The target was a MarR-type helix-turn-helix protein, a member of a family of DNA-binding regulators.

Target sequence: MAEHTICLLVKLGQVAFRIAEDGIGGTGLRVRHYSVLQALADNGAMPQLALGSFLRIDPATMVTSLDDLERAGYAERTRDPQDRRRYAVDITAEGRKVLARLNRTLVDLDGEILADLGTTERQSLHVLLDGLAGSPALTSLFDTVREQNGGKRA

The site centred on a partly hydrophobic helix, bordered by charged loops and a helix near the C-terminus. The binder was a three-helix miniprotein of 82 residues.

Starting binder sequence: SKEAVLAELEREADRLFRRHEAGAKRSSLAAQLLFKVRRAIRRFRESGGDDDAAFEALVREARKIFREVERILDRLEERERQ

This is the structural model for those sequences.
Amino acid sequence: MAEHTICLLVKLGQVAFRIAEDGIGGTGLRVRHYSVLQALADNGAMPQLALGSFLRIDPATMVTSLDDLERAGYAERTRDPQDRRRYAVDITAEGRKVLARLNRTLVDLDGEILADLGTTERQSLHVLLDGLAGSPALTSLFDTVREQNGGKRA
Amino acid sequence: SKEAVLAELEREADRLFRRHEAGAKRSSLAAQLLFKVRRAIRRFRESGGDDDAAFEALVREARKIFREVERILDRLEERERQ
Repeated sequence: MAEHTICLLVKLGQVAFRIAEDGIGGTGLRVRHYSVLQALADNGAMPQLALGSFLRIDPATMVTSLDDLERAGYAERTRDPQDRRRYAVDITAEGRKVLARLNRTLVDLDGEILADLGTTERQSLHVLLDGLAGSPALTSLFDTVREQNGGKRA
Repeated sequence: SKEAVLAELEREADRLFRRHEAGAKRSSLAAQLLFKVRRAIRRFRESGGDDDAAFEALVREARKIFREVERILDRLEERERQ
């Protein structure tokens, strides 16, 4: 019997994450830093808590990740003048430069991890994965499961 | 003007972000929908900001999204009372 699609996604996700971490590591950054920079490049300045929700990253990890990026000069935080506890985050010019370098690295890694697929197959895979990543149904299911697991532990 | 309306949409999105942040429960869907509106506004401004049909489509879609986000937030807040 063929493996279930969800099992393949889990397996490939773990493998891809480790390969991406290794490839990105030369910049001193982690995959989580890349995700933040890419989201800021795509969306513009974002409230810090909303960015965490968007990326599905917990607040403590967001704080640490943003501290790292700010120290490196790749992102900056500004306090909301109407709410001292709320921050907006934006990518800097240097952040855009390192992001471009990271994206070139990731293109090369795509070529390596997808080496057994032809150009048409790679394109089809990307379209399907992009659609899934933006799926409201999948995102809603994740929100539901996260709330149930939080309730279980309490 | 178009820019005045876009600014109002941005303020509405920010108000909904703050409402979402104020609650104990989180929705990745609400965040993603609100950022979809922000991206659409950014793209419209980058395109020159003068296509009337695109402007009206953007406003219509943003209002639909805001209603959906309000429904999500209403449901989260109801669960917090339980």

All structures and binding outcomes described here were predicted by computation rather than measured. In the starting model, the binder's second helix lay across target M46, A50 and F54, its first helix faced target D80 and R86, and the loop between them met target D143, R146 and E147. Each step made one or more swaps in the baseline, the best design up to that point.

## Step 1: R39E

The swap R39E, in the second helix, gave a large predicted loss. Binder R39 had rested against target D42 and hydrogen-bonded to N43, whereas the variant could not be placed reliably. The new carboxylate was probably repelled by D42.

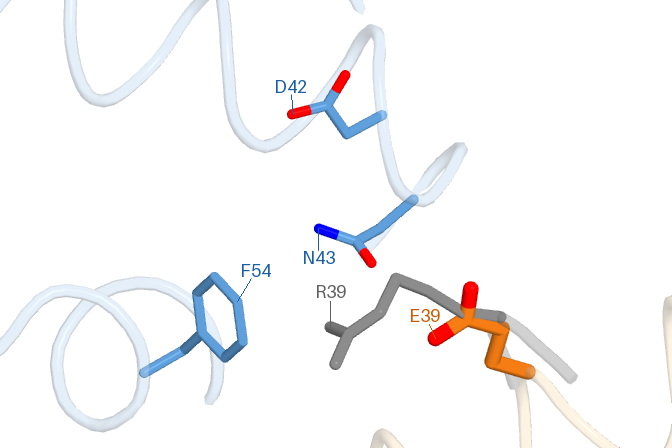
Binder swap R39E, with the old side chain in gray, the new one in orange, and target D42, N43 and F54 in blue. Here and below, any dashes link polar atoms that lie close in one sampled model; a bond that most other predictions lack is treated as absent in the text.

## Step 2: K25Q/R39H

K25Q/R39H was expected to reduce affinity. Binder K25, in the loop, had formed a salt bridge with target E147, and R39 had lain beside target D42. The variant's binding mode was uncertain, but removing positive charge near either acid could have been responsible.

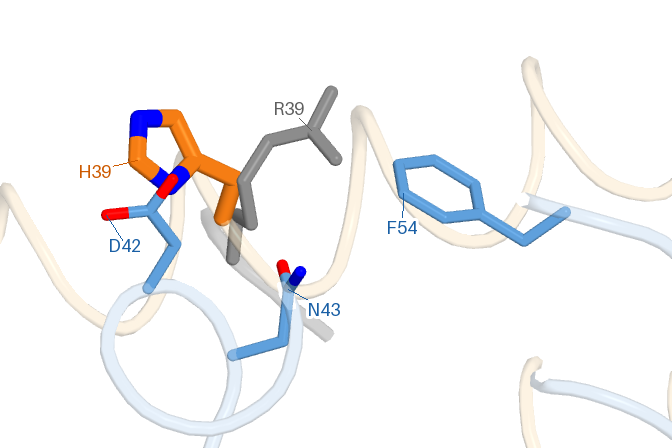
Binder swap R39H with target D42, N43 and F54.

## Step 3: R26H/S28N

A predicted loss followed R26H/S28N, leaving the starting design as the baseline. Binder R26 had bonded through its backbone to target R146, while S28, at the head of the second helix, had hydrogen-bonded to target S53, D143 and R146. No dependable complex emerged; asparagine may have fitted this network less well than the small serine.

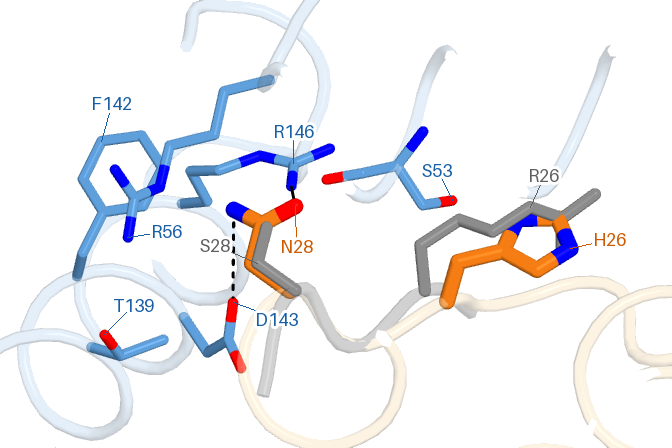
Binder swaps R26H/S28N with target S53, D143 and R146.

## Step 4: K25Y/Q32R

K25Y/Q32R produced a predicted gain and became the baseline. Binder Y25 traded the salt bridge to target E147 for packing against G151 and K152. In the second helix, R32 stayed against target F54 and hydrogen-bonded to its backbone instead of to T139, despite the positive target R56 nearby. Binder S28 exchanged a bond to target D143 for one to R56, and binder R75 and R79 engaged E147. Neither swap could be credited alone.

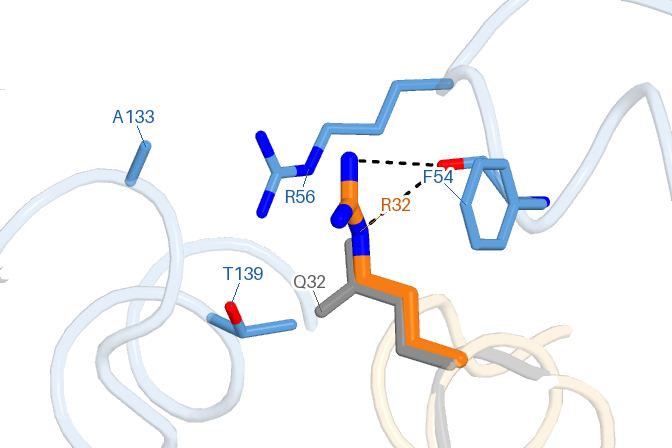
Binder swap Q32R with target F54, R56 and T139.

## Step 5: F35M/R39K/L76D/R79K

The combination F35M/R39K/L76D/R79K was expected to enhance affinity and was carried forward. In the second helix, M35 still met target N43, M46 and F54 but no longer P47 or A50, and K39 kept a positive charge loosely beside target D42. In the third helix, K79 preserved a salt bridge to target E147, although D76 brought a like charge near it. These sparser contacts did not explain the gain, but new backbone bonds from binder Y25 and R26 to target R146 and S53, respectively, may have contributed.

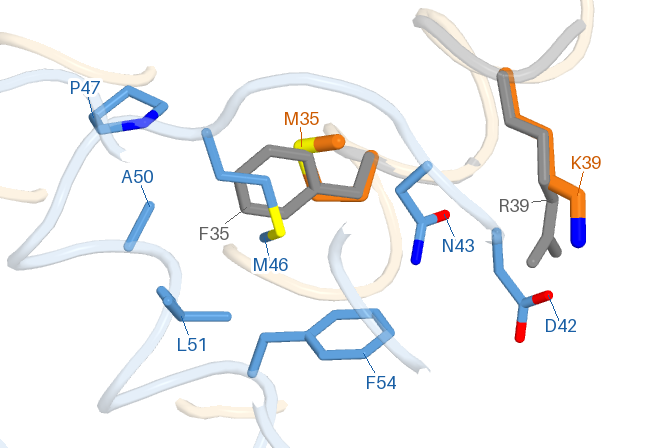
Binder swaps F35M/R39K with target D42, N43, M46 and F54.

## Step 6: R32Q/K79R

Restoring two original residues with R32Q/K79R brought a predicted loss. Binder Q32 recovered its hydrogen bond to target T139 but gave up the one to the F54 backbone. Because R79 maintained the salt bridge with target E147, position 32 seemed the likelier cause.

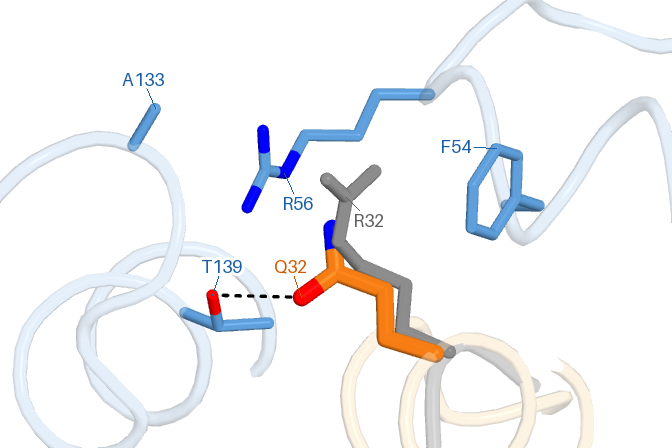
Binder swap R32Q with target F54, R56 and T139.

## Step 7: R26K/A31E/K39V/R42Y

R26K/A31E/K39V/R42Y was expected to reduce affinity sharply, and no reliable complex was found. Binder A31 had nestled against target S53 and F54, where a larger, charged glutamate plausibly did not fit. The swaps also removed the positive K39 and R42 near target D42 and altered R26, whose backbone had bonded to target S53 and R146, so the cause remained unresolved.

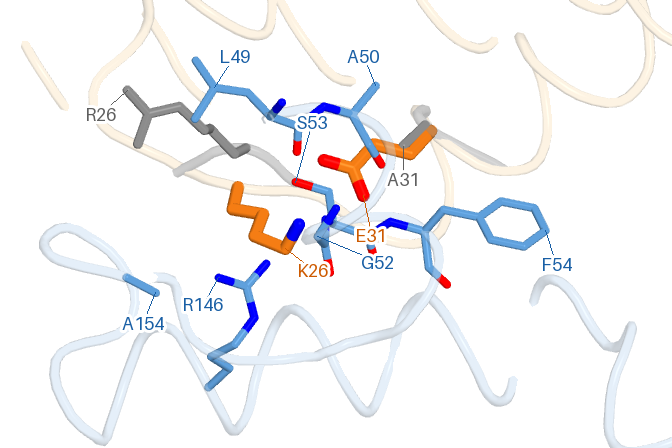
Binder swaps R26K/A31E, laid onto the earlier design's pose, with target S53, F54 and R146.

## Step 8: D14Y/R32V

A large predicted loss accompanied D14Y/R32V. In the first helix, D14 had formed a salt bridge with target R86, whereas Y14 merely grazed target D80. Binder E21 also lost its packing against R86. V32 still touched target F54, but its nonpolar side chain could not bond to the backbone. Either missing polar interaction could have mattered.

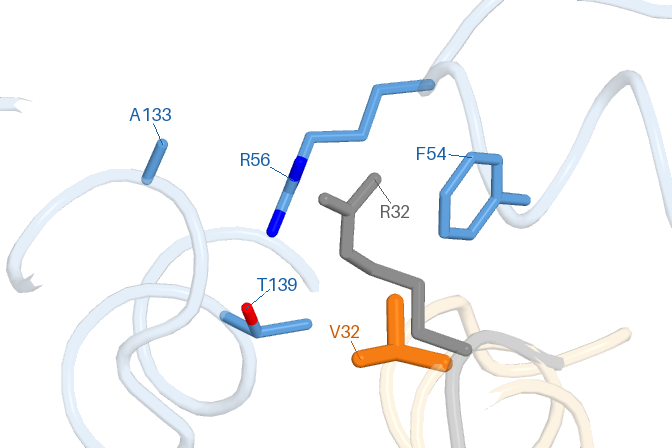
Binder swap R32V with target F54, R56 and T139.

## Step 9: F17M

The single swap F17M, in the first helix, gave a predicted gain and entered the baseline. Like phenylalanine, methionine lay against target A50. Binder H20 now hydrogen-bonded to target S53, and binder E21 reached target P47, suggesting that the slimmer, flexible side chain let the helix settle more snugly.

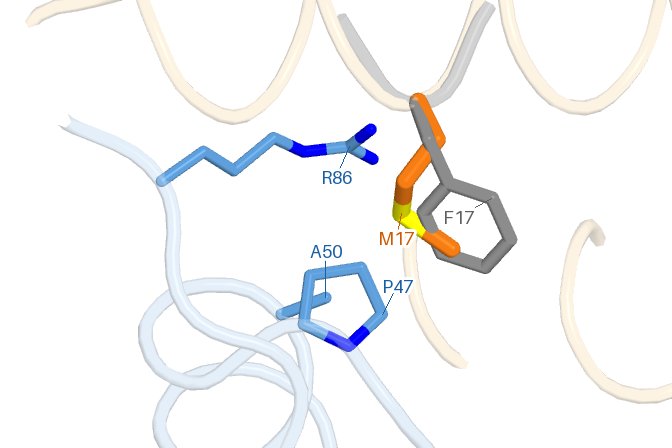
Binder swap F17M with target P47, A50 and R86.

## Step 10: S28Y/A31G

S28Y/A31G was expected to reduce affinity greatly. Binder Y28 spread over target S53, R56, F142 and R146 but lacked serine's bond to the S53 backbone, and G31 lost most of alanine's packing. The binder loop also shed hydrogen bonds to target D143 and R146, perhaps because the bulky ring displaced it.

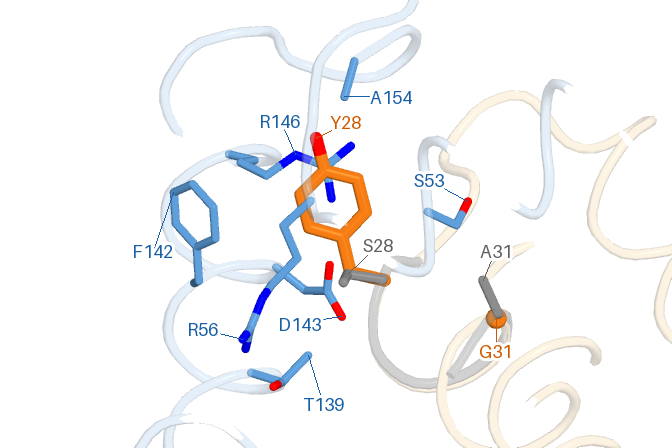
Binder swaps S28Y/A31G with target S53, R56, F142, D143 and R146.

## Step 11: D14A/L29N/R42K/D76A

For D14A/L29N/R42K/D76A, the outcome was a large predicted loss and an uncertain binding mode. Binder L29 had covered target P136 and T139, a surface probably less suited to polar asparagine. D14A removed a salt-bridge partner of target R86, and R42K altered a residue bonded to the target D42 backbone. Any relief from removing binder D76 near target E147 was evidently insufficient.

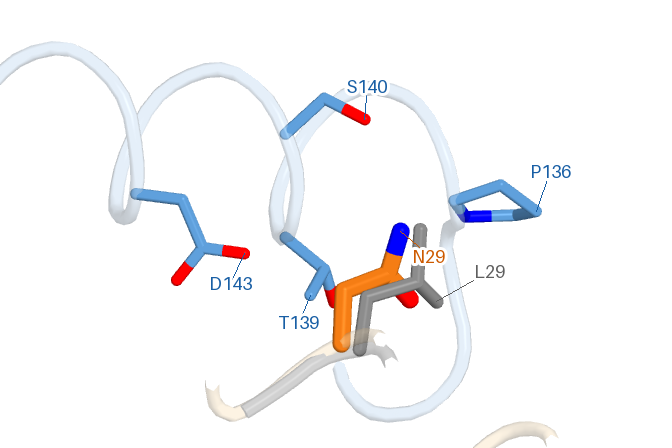
Binder swap L29N with target P136, T139 and D143.

## Step 12: A24D/R32D

A24D/R32D led to a large predicted loss. In the loop, D24 still touched target K152 but lacked alanine's backbone bond to R153. Binder D32 gained a salt bridge with target R56 while losing contact with F54. Pairing those charges apparently did not compensate for the lost interactions.

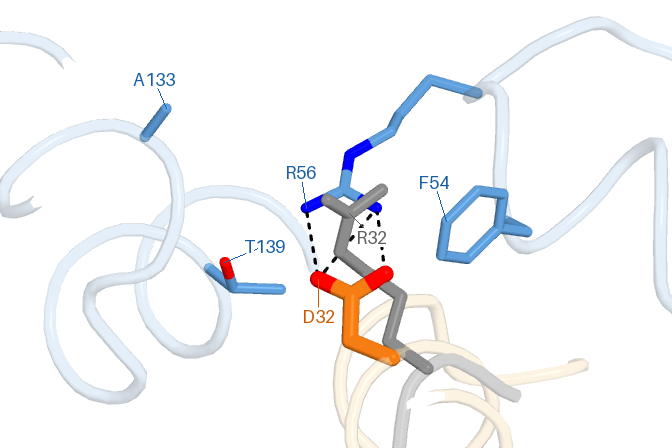
Binder swap R32D with target F54, R56 and T139.

## Step 13: H20R

On its own, H20R was expected to reduce affinity severely. Binder H20, in the first helix, had hydrogen-bonded to target S53, and the variant found no convincing position on the target. Arginine may have been too long for that space, or its charge poorly accommodated.

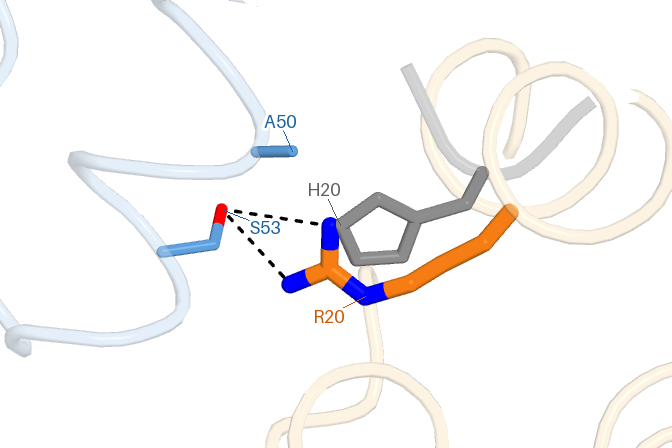
Binder swap H20R with target A50 and S53.

## Step 14: L29V/A31R/R32K/K39R

The second-helix swaps L29V/A31R/R32K/K39R gave a large predicted loss, with no trustworthy complex. Arginine at position 31 could have crowded target S53 and F54. The shorter V29 and K32 might also have fallen short of target P136 and F54, respectively. K39R, which restored the starting residue, seemed a less likely cause.

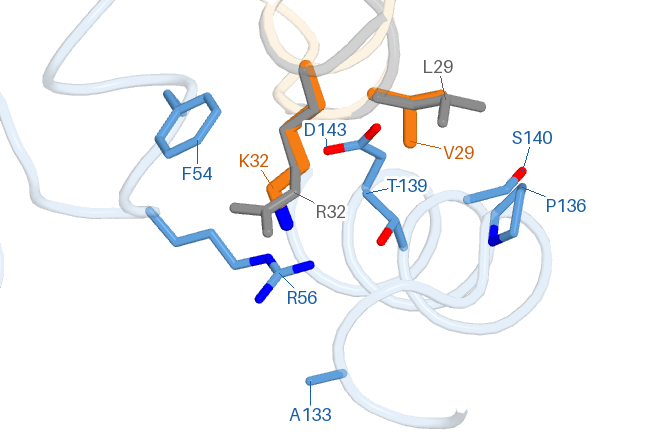
Binder swaps L29V/R32K, laid onto the earlier design's pose, with target F54, P136 and T139.

## Step 15: K39D/K79R

Affinity was expected to fall steeply with K39D/K79R. Binder R79 kept the salt bridge to target E147, while D39, like lysine before it, only brushed target D42. Binder R38 gained a bond to the target N43 backbone, and binder A24 lost its packing against target K152. These modest changes explained little, but repulsion between D39 and D42 would agree with the result of R39E.

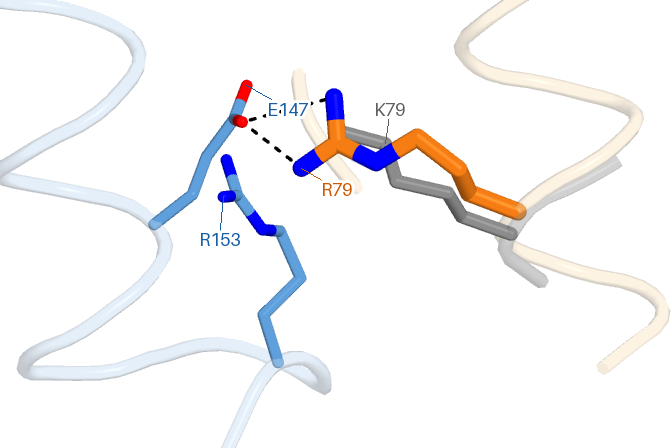
Binder swap K79R with target E147 and R153.

## Step 16: R38I/E46A

R38I/E46A, in the second helix, yielded a predicted gain and was kept. Binder R38 had bonded to the target A45 backbone, but neither I38 nor either residue at position 46 made lasting target contact. Binder K39 now settled against target D42 and N43 and bonded to the D42 backbone, while binder M35 left N43. The benefit may therefore have been indirect, and it could not be assigned to one swap.

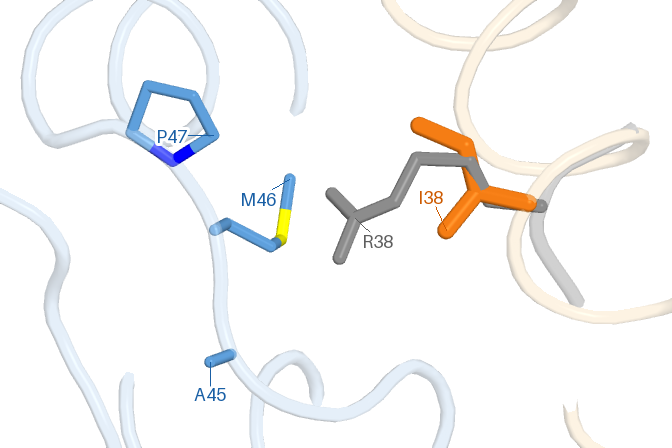
Binder swap R38I with target A45, M46 and P47.

## What the predictions favored

The best design carried F17M/K25Y/Q32R/F35M/R38I/R39K/E46A/L76D/R79K. It showed a large predicted gain over the start and a confidently modelled interface.

Final binder sequence: SKEAVLAELEREADRLMRRHEAGAYRSSLAARLLMKVIKAIRRFRASGGDDDAAFEALVREARKIFREVERILDRDEEKERQ

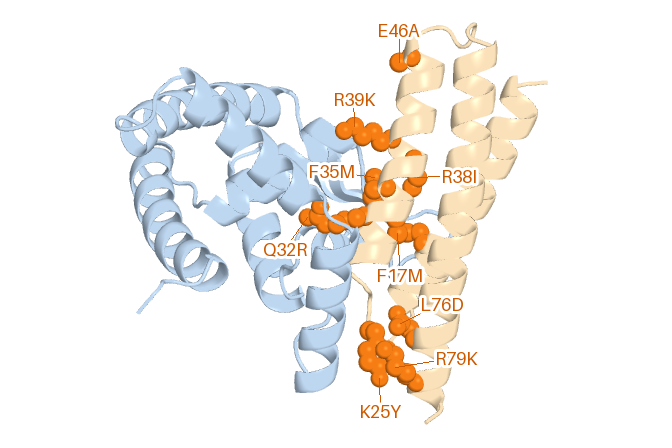
The final complex, with the target in pale blue, the binder in pale orange, and side chains that differ from the start as orange spheres.

The predictions favored a second helix with a closely fitted nonpolar face: leucine at binder position 29 against target P136 and T139, a small alanine at 31 against S53 and F54, and methionine at 35 against M46 and F54. Arginine at 32 appeared useful because it both lay against F54 and bonded to its backbone. A compact serine at 28 suited the hydrogen-bond network around target S53 and D143.

On the first helix, the models preferred methionine at 17 over target A50, histidine at 20 beside S53, and acids at 14 and 21 facing R86. At the edges, positive side chains at binder positions 39 and 79 complemented target D42 and E147.

The clearest choices to avoid, each tested alone, were glutamate at 39 and arginine at 20. Combined swaps gave less direct evidence against aspartate at 39, larger residues at 28, glycine or long charged residues at 31, and replacing binder D14, L29 or R32.